The starting design was a 123-residue nanobody modelled against a DUF6881 domain-containing protein from Micrococcales. All structures and binding effects described here were computed and would need to be confirmed by experiment. Residues are numbered sequentially along each chain, not by an antibody scheme.

Target sequence: MISYLKVVWHHEFDDEPVFLFSEIEDGWEIRKVEKFRDGRSQYAGPEGSTGDTMLSETPMPSPAEIAEDPQFTLETIDTEDFDLEWRGAGGG

Starting nanobody: QVQLVETGGGLVQAGGSLRLSCVASGGTFSELNFGWFRQAPGKERDFVAGISRRNGKTYYQDSVKGRFTISRDNAKNTVYLQMNSLKPEDTAVYYCKALIRYLGGSPLPYSVWGRGTLVTVSS

Predicted starting complex, target first:
Amino acid sequence: MISYLKVVWHHEFDDEPVFLFSEIEDGWEIRKVEKFRDGRSQYAGPEGSTGDTMLSETPMPSPAEIAEDPQFTLETIDTEDFDLEWRGAGGG
Amino acid sequence: QVQLVETGGGLVQAGGSLRLSCVASGGTFSELNFGWFRQAPGKERDFVAGISRRNGKTYYQDSVKGRFTISRDNAKNTVYLQMNSLKPEDTAVYYCKALIRYLGGSPLPYSVWGRGTLVTVSS
């Protein structure tokens, strides 16, 4: 089962990402895009990563678990939404 | 795990000054972003000031600009909030917050809060 998630990370810093996009296969993150307030993006995936972005080394929490923390707002997104961000970050 | 302890709160007259300290332990201090937040009775917790891990860039809520200064001392693992020209409206519990990315390979960033320190500004 592959799913896609967009997490909005609420904070006041312009040098940390504000959008975290995940492609999740069987509970494991297999691709990630981080997007900053100024629109630049970084990625991590099977063929490499940019910046300090890295894939989760543990299973992804459920959407319900993520939503319990008020610093996050989440959206379920589809494949086309994720691939747009992935290509925009340079992930091919 | 990162732990934060605030000190320096107390009772002060309007126009006075206080300096809050937040001592961090259990992590790599230079890799943490820090913020001060405050919560007045019956209100939500509001951002006051922040300091970036990267270049020390500072951020301030408009209502405190020019009066409050956030700083960090990496040698002492301490973040400060110098509060000058205090007003009764500044009365609140002040909390230190640290933002942490990818600790232990985690799937999401997370934040840690201190216990808070009460500041009361009397008119």
């Amino acid at each position: 089962m592959i799913s896609y998630l967009k997490v909005v990370w609420h904070h006041e810093f312009d040098d940390e990402p504000v959008f975290l996009f995940s492609e999740i296969e069987d509970g494991w993150e297999i691709r990630k895009v981080e997007k900053f307030r100024d629109g630049r993006s970084q990625y991590a995936g099977p063929e490499g990563s940019t910046g300090d972005t890295m894939l989760s080394e543990t299973p992804m929490p459920s959407p319900a678990e993520i939503a319990e923390d008020p610093q996050f707002t989440l959206e379920t997104i589809d494949t086309e939404d994720f691939d747009l961000e992935w290509r925009g970050a340079g992930g091919g | 795990q990162v732990q934060l302890v605030e000190t320096g709160g107390g009772l002060v007259q309007a126009g006075g000054s206080l300096r809050l300290s937040c001592v961090a332990s259990g992590g790599t201090f230079s890799e943490l972003n820090f913020g001060w937040f405050r919560q007045a009775p019956g209100k939500e917790r509001d951002f006051v000031a922040g300091i970036s891990r990267r270049n020390g860039k500072t951020y301030y809520q408009d209502s405190v600009k020019g009066r409050f200064t956030i700083s960090r001392d990496n040698a002492k693992n301490t973040v400060y909030l110098q509060m000058n020209s205090l007003k009764p409206e500044d009365t609140a519990v002040y909390y230190c917050k640290a933002l942490i990315r990818y600790l232990g390979g985690s799937p999401l960033p997370y934040s840690v809060w201190g216990r808070g320190t009460l500041v009361t500004v009397s008119s």

The binder's CDR2 lay along an acidic target loop, E12 to E16, where binder R53, R54 and K57 formed salt bridges. Binder N33, S52, Y59 and L99 surrounded that loop's F13. In CDR3, R101 and Y102 reached target E34, G105 paired with the backbone of target E57, and L108 and P109 covered a hydrophobic patch formed by target V7, W9, L20, I66 and F72. This design was the first incumbent, and each candidate was built from and compared with the incumbent of the moment.

The first candidate, I51L+S52N, changed two CDR2 residues: I51 grazed target F13, while S52 rested against it and hydrogen-bonded to target D15. It ranked lower. N52 bonded to target D14 instead, and binder K57 and Y59 lost their polar links to that residue. The larger side chain may have fitted poorly, although the edits were not separated.

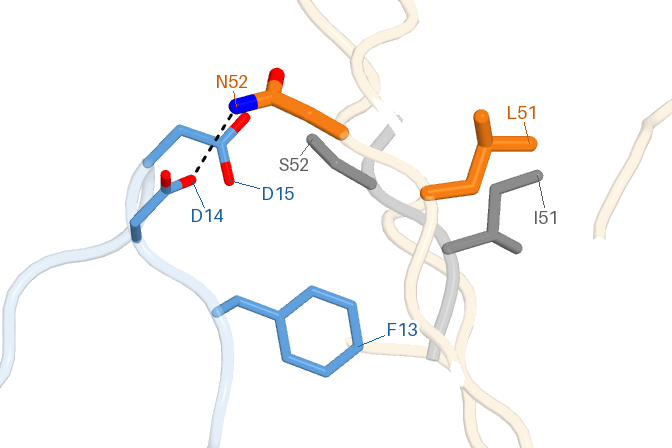
S52N and I51L near target F13, D14 and D15, with old side chains gray, new ones orange and target residues blue. In every panel, a dashed line is a polar contact in that particular model; the text goes by what most predictions agree on, which may be fewer bonds.

F34W+P109A altered a CDR1 residue at the fringe of target F13 and the proline lying on target W9, L20 and F72. The pair was predicted to impair binding. A109 held no stable contact, the pose shifted, and binder Y102 left target E34. Losing the proline's nonpolar surface and rigidity was a plausible cause.

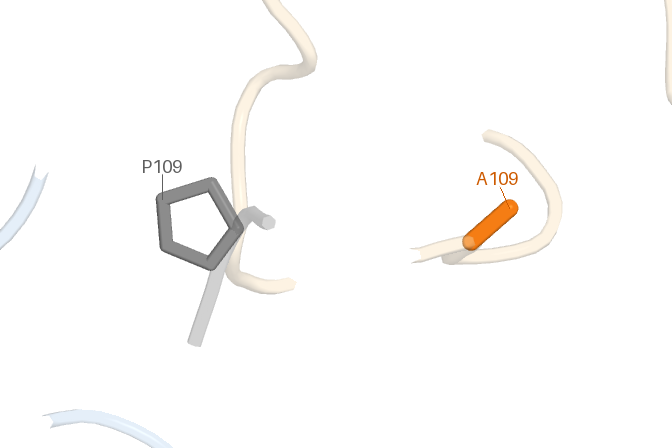
P109A, with the old binder superimposed on the new pose.

Y59S+Y102G removed two tyrosines, the first touching target F13 and D14, the second target E34 and M54. This was predicted to be deleterious. Neither replacement engaged the target consistently, suggesting that the lost packing mattered at one or both sites.

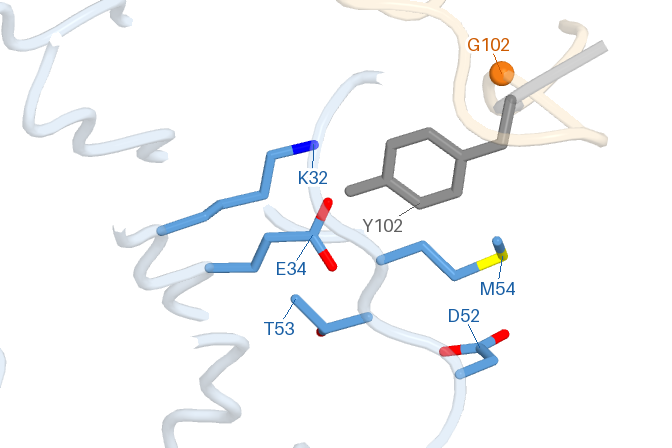
Y102G beside target K32, E34, D52, T53 and M54.

In Y59F+L108I, Y59 gave up the hydroxyl available to the target D14 backbone, and the leucine on target V7, I66 and F72 became its isomer. The candidate ranked lower. F59 lay against target E12 and F13, while I108 exchanged target V7 for P61. A beta-branched residue may have matched the patch less well, but neither edit was tested alone.

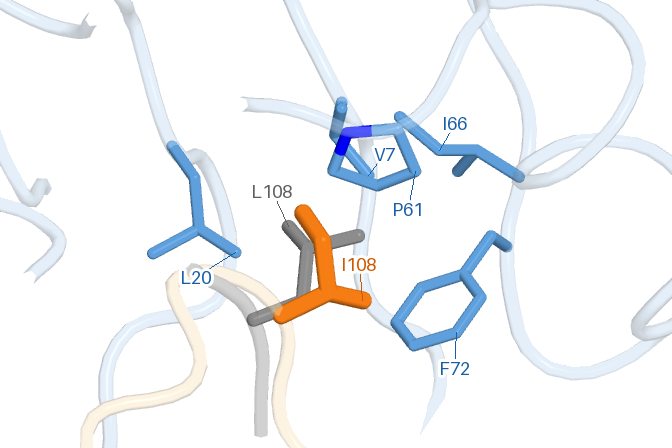
L108I among target V7, L20, P61, I66 and F72.

R54V+L108N replaced the arginine paired with target D15 and D52, along with the same leucine on the hydrophobic patch. It ranked far lower, and the binder could not be placed reliably. No contacts could be read, but removing a complementary charge and putting an amide on a nonpolar surface could both have been costly.

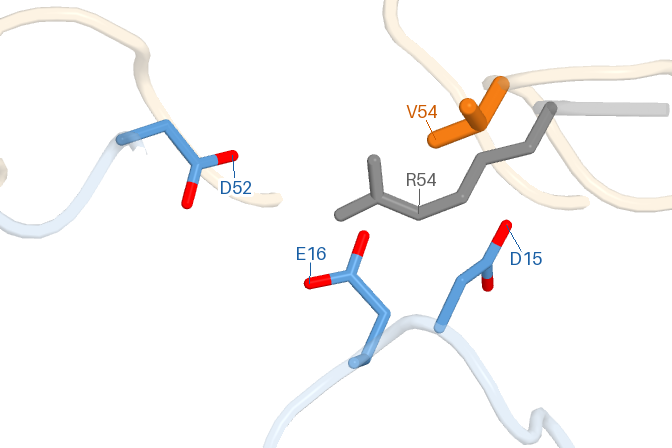
R54V with target D15, E16 and D52.

I51P+S52M returned to the CDR2 pair beside target F13 and D15. Binding was predicted to be severely impaired, and no dependable pose emerged. Proline may have distorted the backbone, or methionine may have crowded the space that serine occupied.

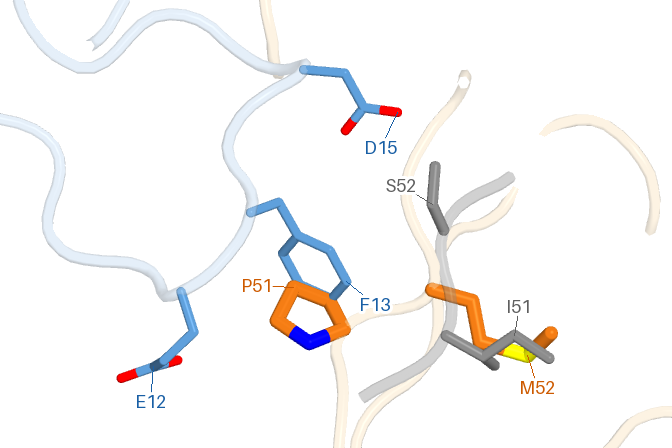
S52M and I51P superimposed on the earlier design's pose, near target E12, F13 and D15.

L32Y changed a CDR1 residue with no persistent target contact. It ranked higher and became the incumbent. Y32 also stayed clear of the target, but binder Y102 gained a hydrogen bond to the target M54 backbone while losing its packing against target E34, and binder P107 reached target S56. The effect was presumably indirect, perhaps through the seating of CDR3.

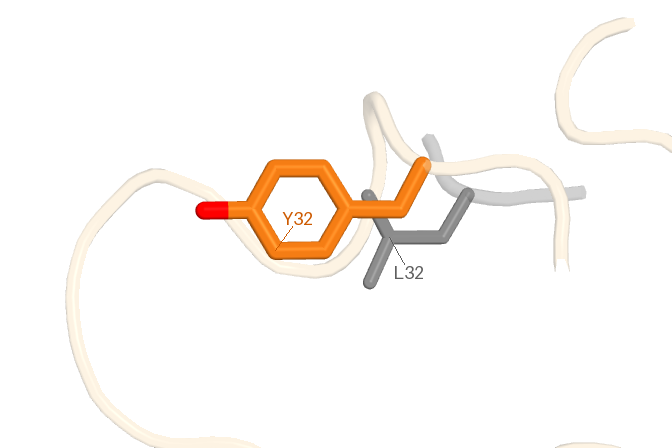
The L32Y edit in the binder.

F34I+G104E involved residues that only brushed target F13 and T58, respectively. The pair was predicted to be beneficial and was carried forward. Both new side chains remained peripheral, and binder Y59 lost a hydrogen bond to target D14 while keeping the one to its backbone. The contacts did not explain the gain.

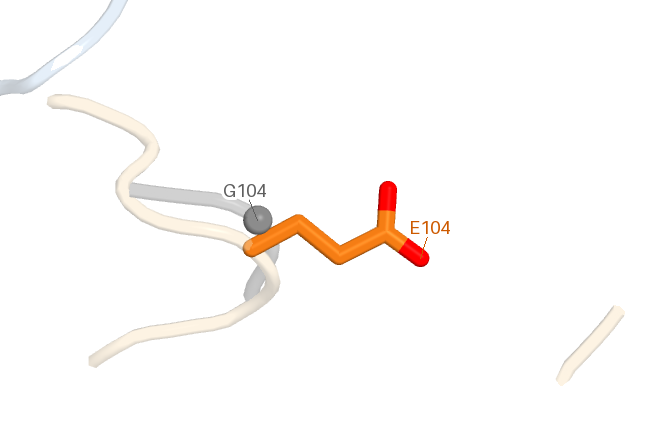
The G104E edit in the binder.

R101I removed the CDR3 arginine that lay on target W9 and P17 and formed salt bridges with target E16, E34 and D52. It ranked below the incumbent. I101 touched target W9 and E16, but binder Y102 and P107 lost their holds on target M54 and S56. Nonpolar bulk apparently could not replace a long, positive side chain among these carboxylates.

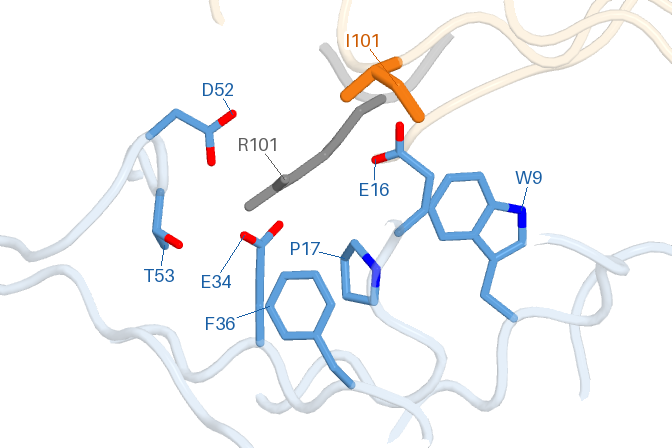
R101I amid target W9, E16, P17, E34 and D52.

N55D introduced an acid at a CDR2 position that skimmed target D15. The edit was predicted to be neutral and was not kept. D55 sat near the like charge of target D15, where solvent exposure may have softened the repulsion.

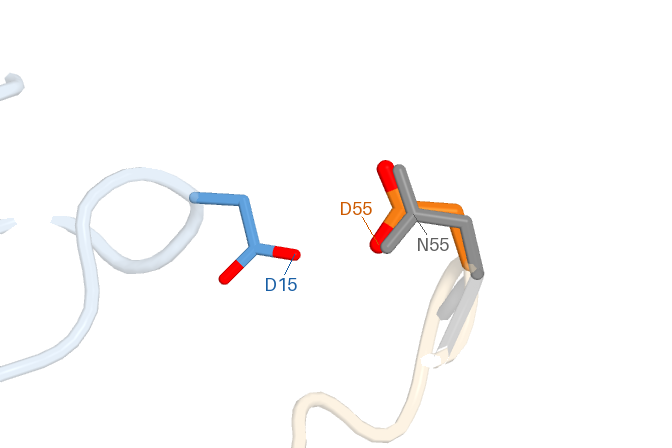
N55D next to target D15.

N55D+L103Y combined that edit near target D15 with one at a CDR3 position lacking any stable contact. Predicted binding improved, and both edits entered the incumbent. D55 again neighboured target D15 and Y103 made no lasting contact, but binder Y102 and G105 gained hydrogen bonds to the backbones of target D52 and T58. Since N55D alone had been neutral, L103Y was the likelier contributor, possibly by shaping the loop.

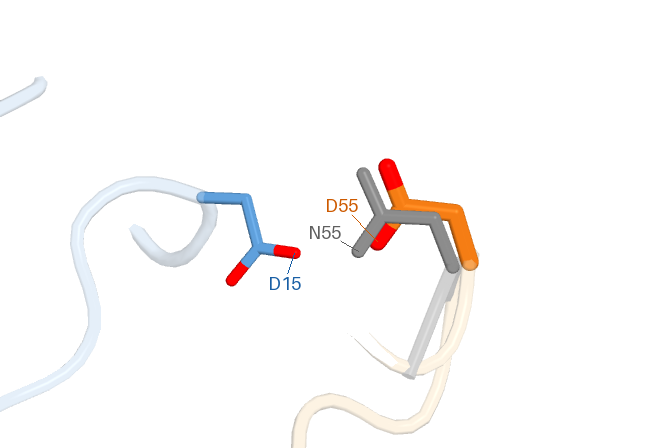
N55D, from the N55D+L103Y candidate, beside target D15.

Y59L+L99I changed the tyrosine on target F13 and D14 and the CDR3 leucine on target W9, H11 and F13. The ranking hardly moved, so the incumbent stood. I99 kept the same partners, and L59 settled against target E12 and F13 without a hydrogen bond. Nonpolar packing seemed sufficient at both sites.

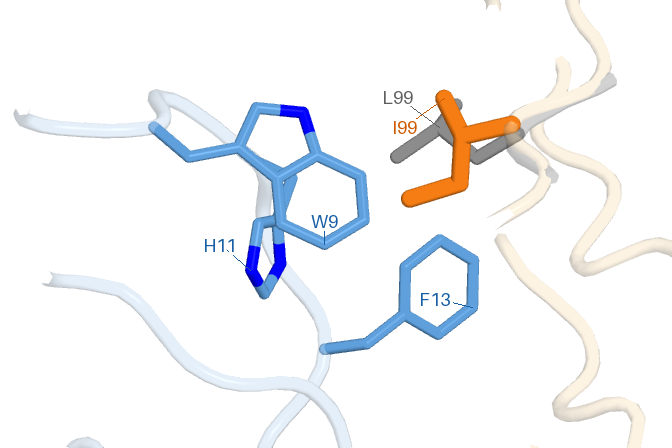
L99I against target W9, H11 and F13.

K57D+Y59L reversed the charge of the lysine paired with target D14 and again replaced the tyrosine on target F13 and D14. The predicted effect was neutral, and neither edit was retained. D57 made no regular contact, while L59 again met target E12 and F13. The polar links to target D14 therefore appeared dispensable.

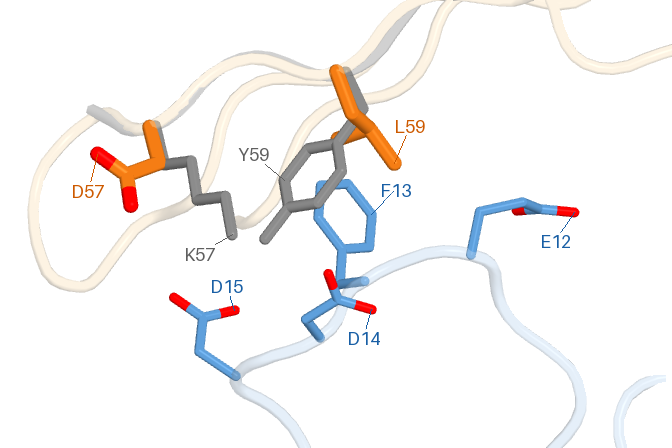
Y59L and K57D along target E12, F13, D14 and D15.

R101V+S111M replaced the arginine, by then lying on target W9 and P17 and paired with target E34, and the serine hydrogen-bonded to target Q71. It was predicted to be strongly deleterious. V101 scarcely reached target W9 and E16, M111 merely leaned on target Q71, and other CDR3 contacts with target L20, D52 and T58 disappeared. Given R101I, the arginine's loss probably contributed, though the share of S111M was unknown.

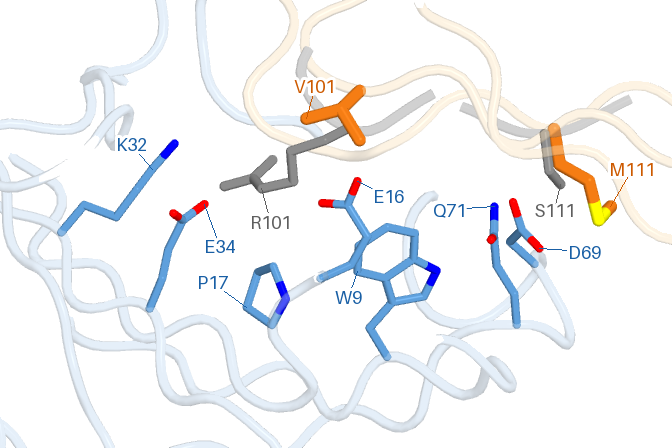
R101V and S111M with target W9, E16, P17, K32, E34, D69 and Q71.

I51F+P109E enlarged a residue at the margin of target F13 and put an acid in place of the proline on target W9, L20 and F72. The candidate ranked far lower and yielded no trustworthy pose. Burying a charge in the hydrophobic patch was a likely penalty, although F51 may also have disturbed CDR2.

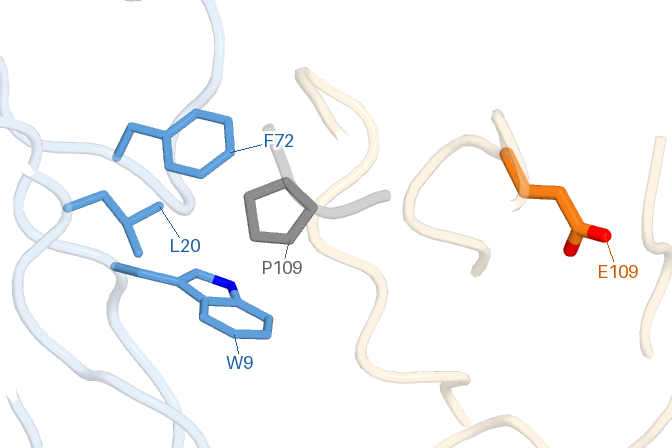
P109E superimposed on the earlier design's pose, near target W9, L20 and F72.

K57E+L99I revisited the lysine bridging to target D14 and the leucine on target W9, H11 and F13. It ranked about level with the incumbent and was set aside. I99 preserved its packing, and the new glutamate lay near target D14 at no evident cost, again suggesting that this salt bridge added little.

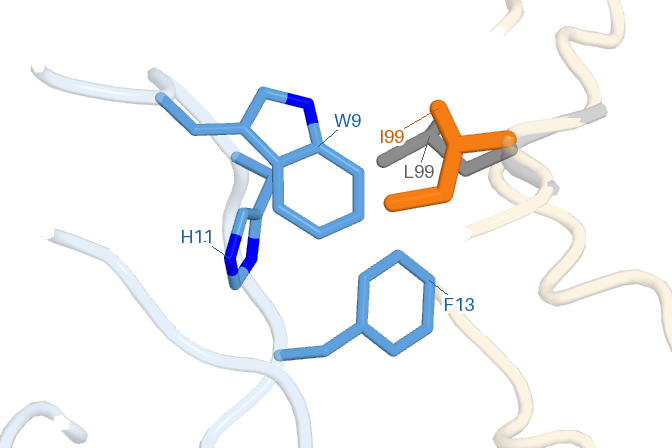
L99I, from the K57E+L99I candidate, with target W9, H11 and F13.

Y59R+L108W exchanged the tyrosine on target F13 and D14 and the leucine on target V7, P61, I66 and F72. It was predicted to impair binding greatly. R59 bonded to target D14 and the E12 backbone but approached the positive target R37. W108 extended to target L20 and M60, yet binder Y102 and G105 lost hydrogen bonds to target E34 and E57, and binder K57 lost its salt bridge. The bulky indole may have levered CDR3 out of place, though R59 could share the blame.

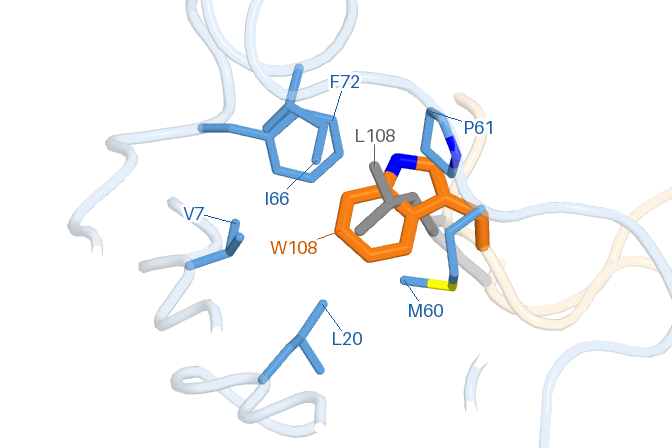
L108W among target V7, L20, M60, P61, I66 and F72.

The best design overall was L32Y+F34I+N55D+L103Y+G104E, which ranked far higher than the start and had a confidently predicted interface.

Final nanobody: QVQLVETGGGLVQAGGSLRLSCVASGGTFSEYNIGWFRQAPGKERDFVAGISRRDGKTYYQDSVKGRFTISRDNAKNTVYLQMNSLKPEDTAVYYCKALIRYYEGSPLPYSVWGRGTLVTVSS

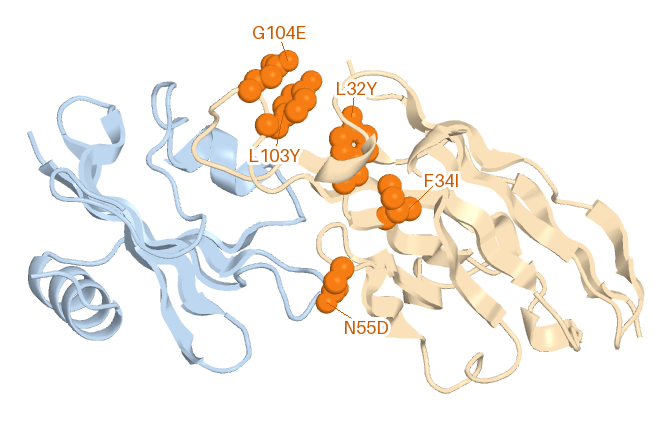
The final complex, with the target pale blue, the binder pale orange and side chains that differ from the start as orange spheres.

Taken together, the predictions favored a binder anchored through CDR3, with arginine at 101 facing the target's acids, tyrosine at 102 against target E34 and M54, and leucine at 108 and proline at 109 on the hydrophobic patch. They also favored keeping a small serine at 52 and arginine at 54 beside the acidic loop. Of these preferences, only that at 101 was isolated by a single edit. Binder position 99 accepted isoleucine, 59 accepted leucine, and 57 tolerated charge reversal. Candidates fared worse when they stripped the central arginines, enlarged residue 52, or changed the shape or polarity of 108 and 109, even where that added contacts. The predicted gains came from the binder's periphery, notably tyrosines at 32 and 103, with the central side chains left in place.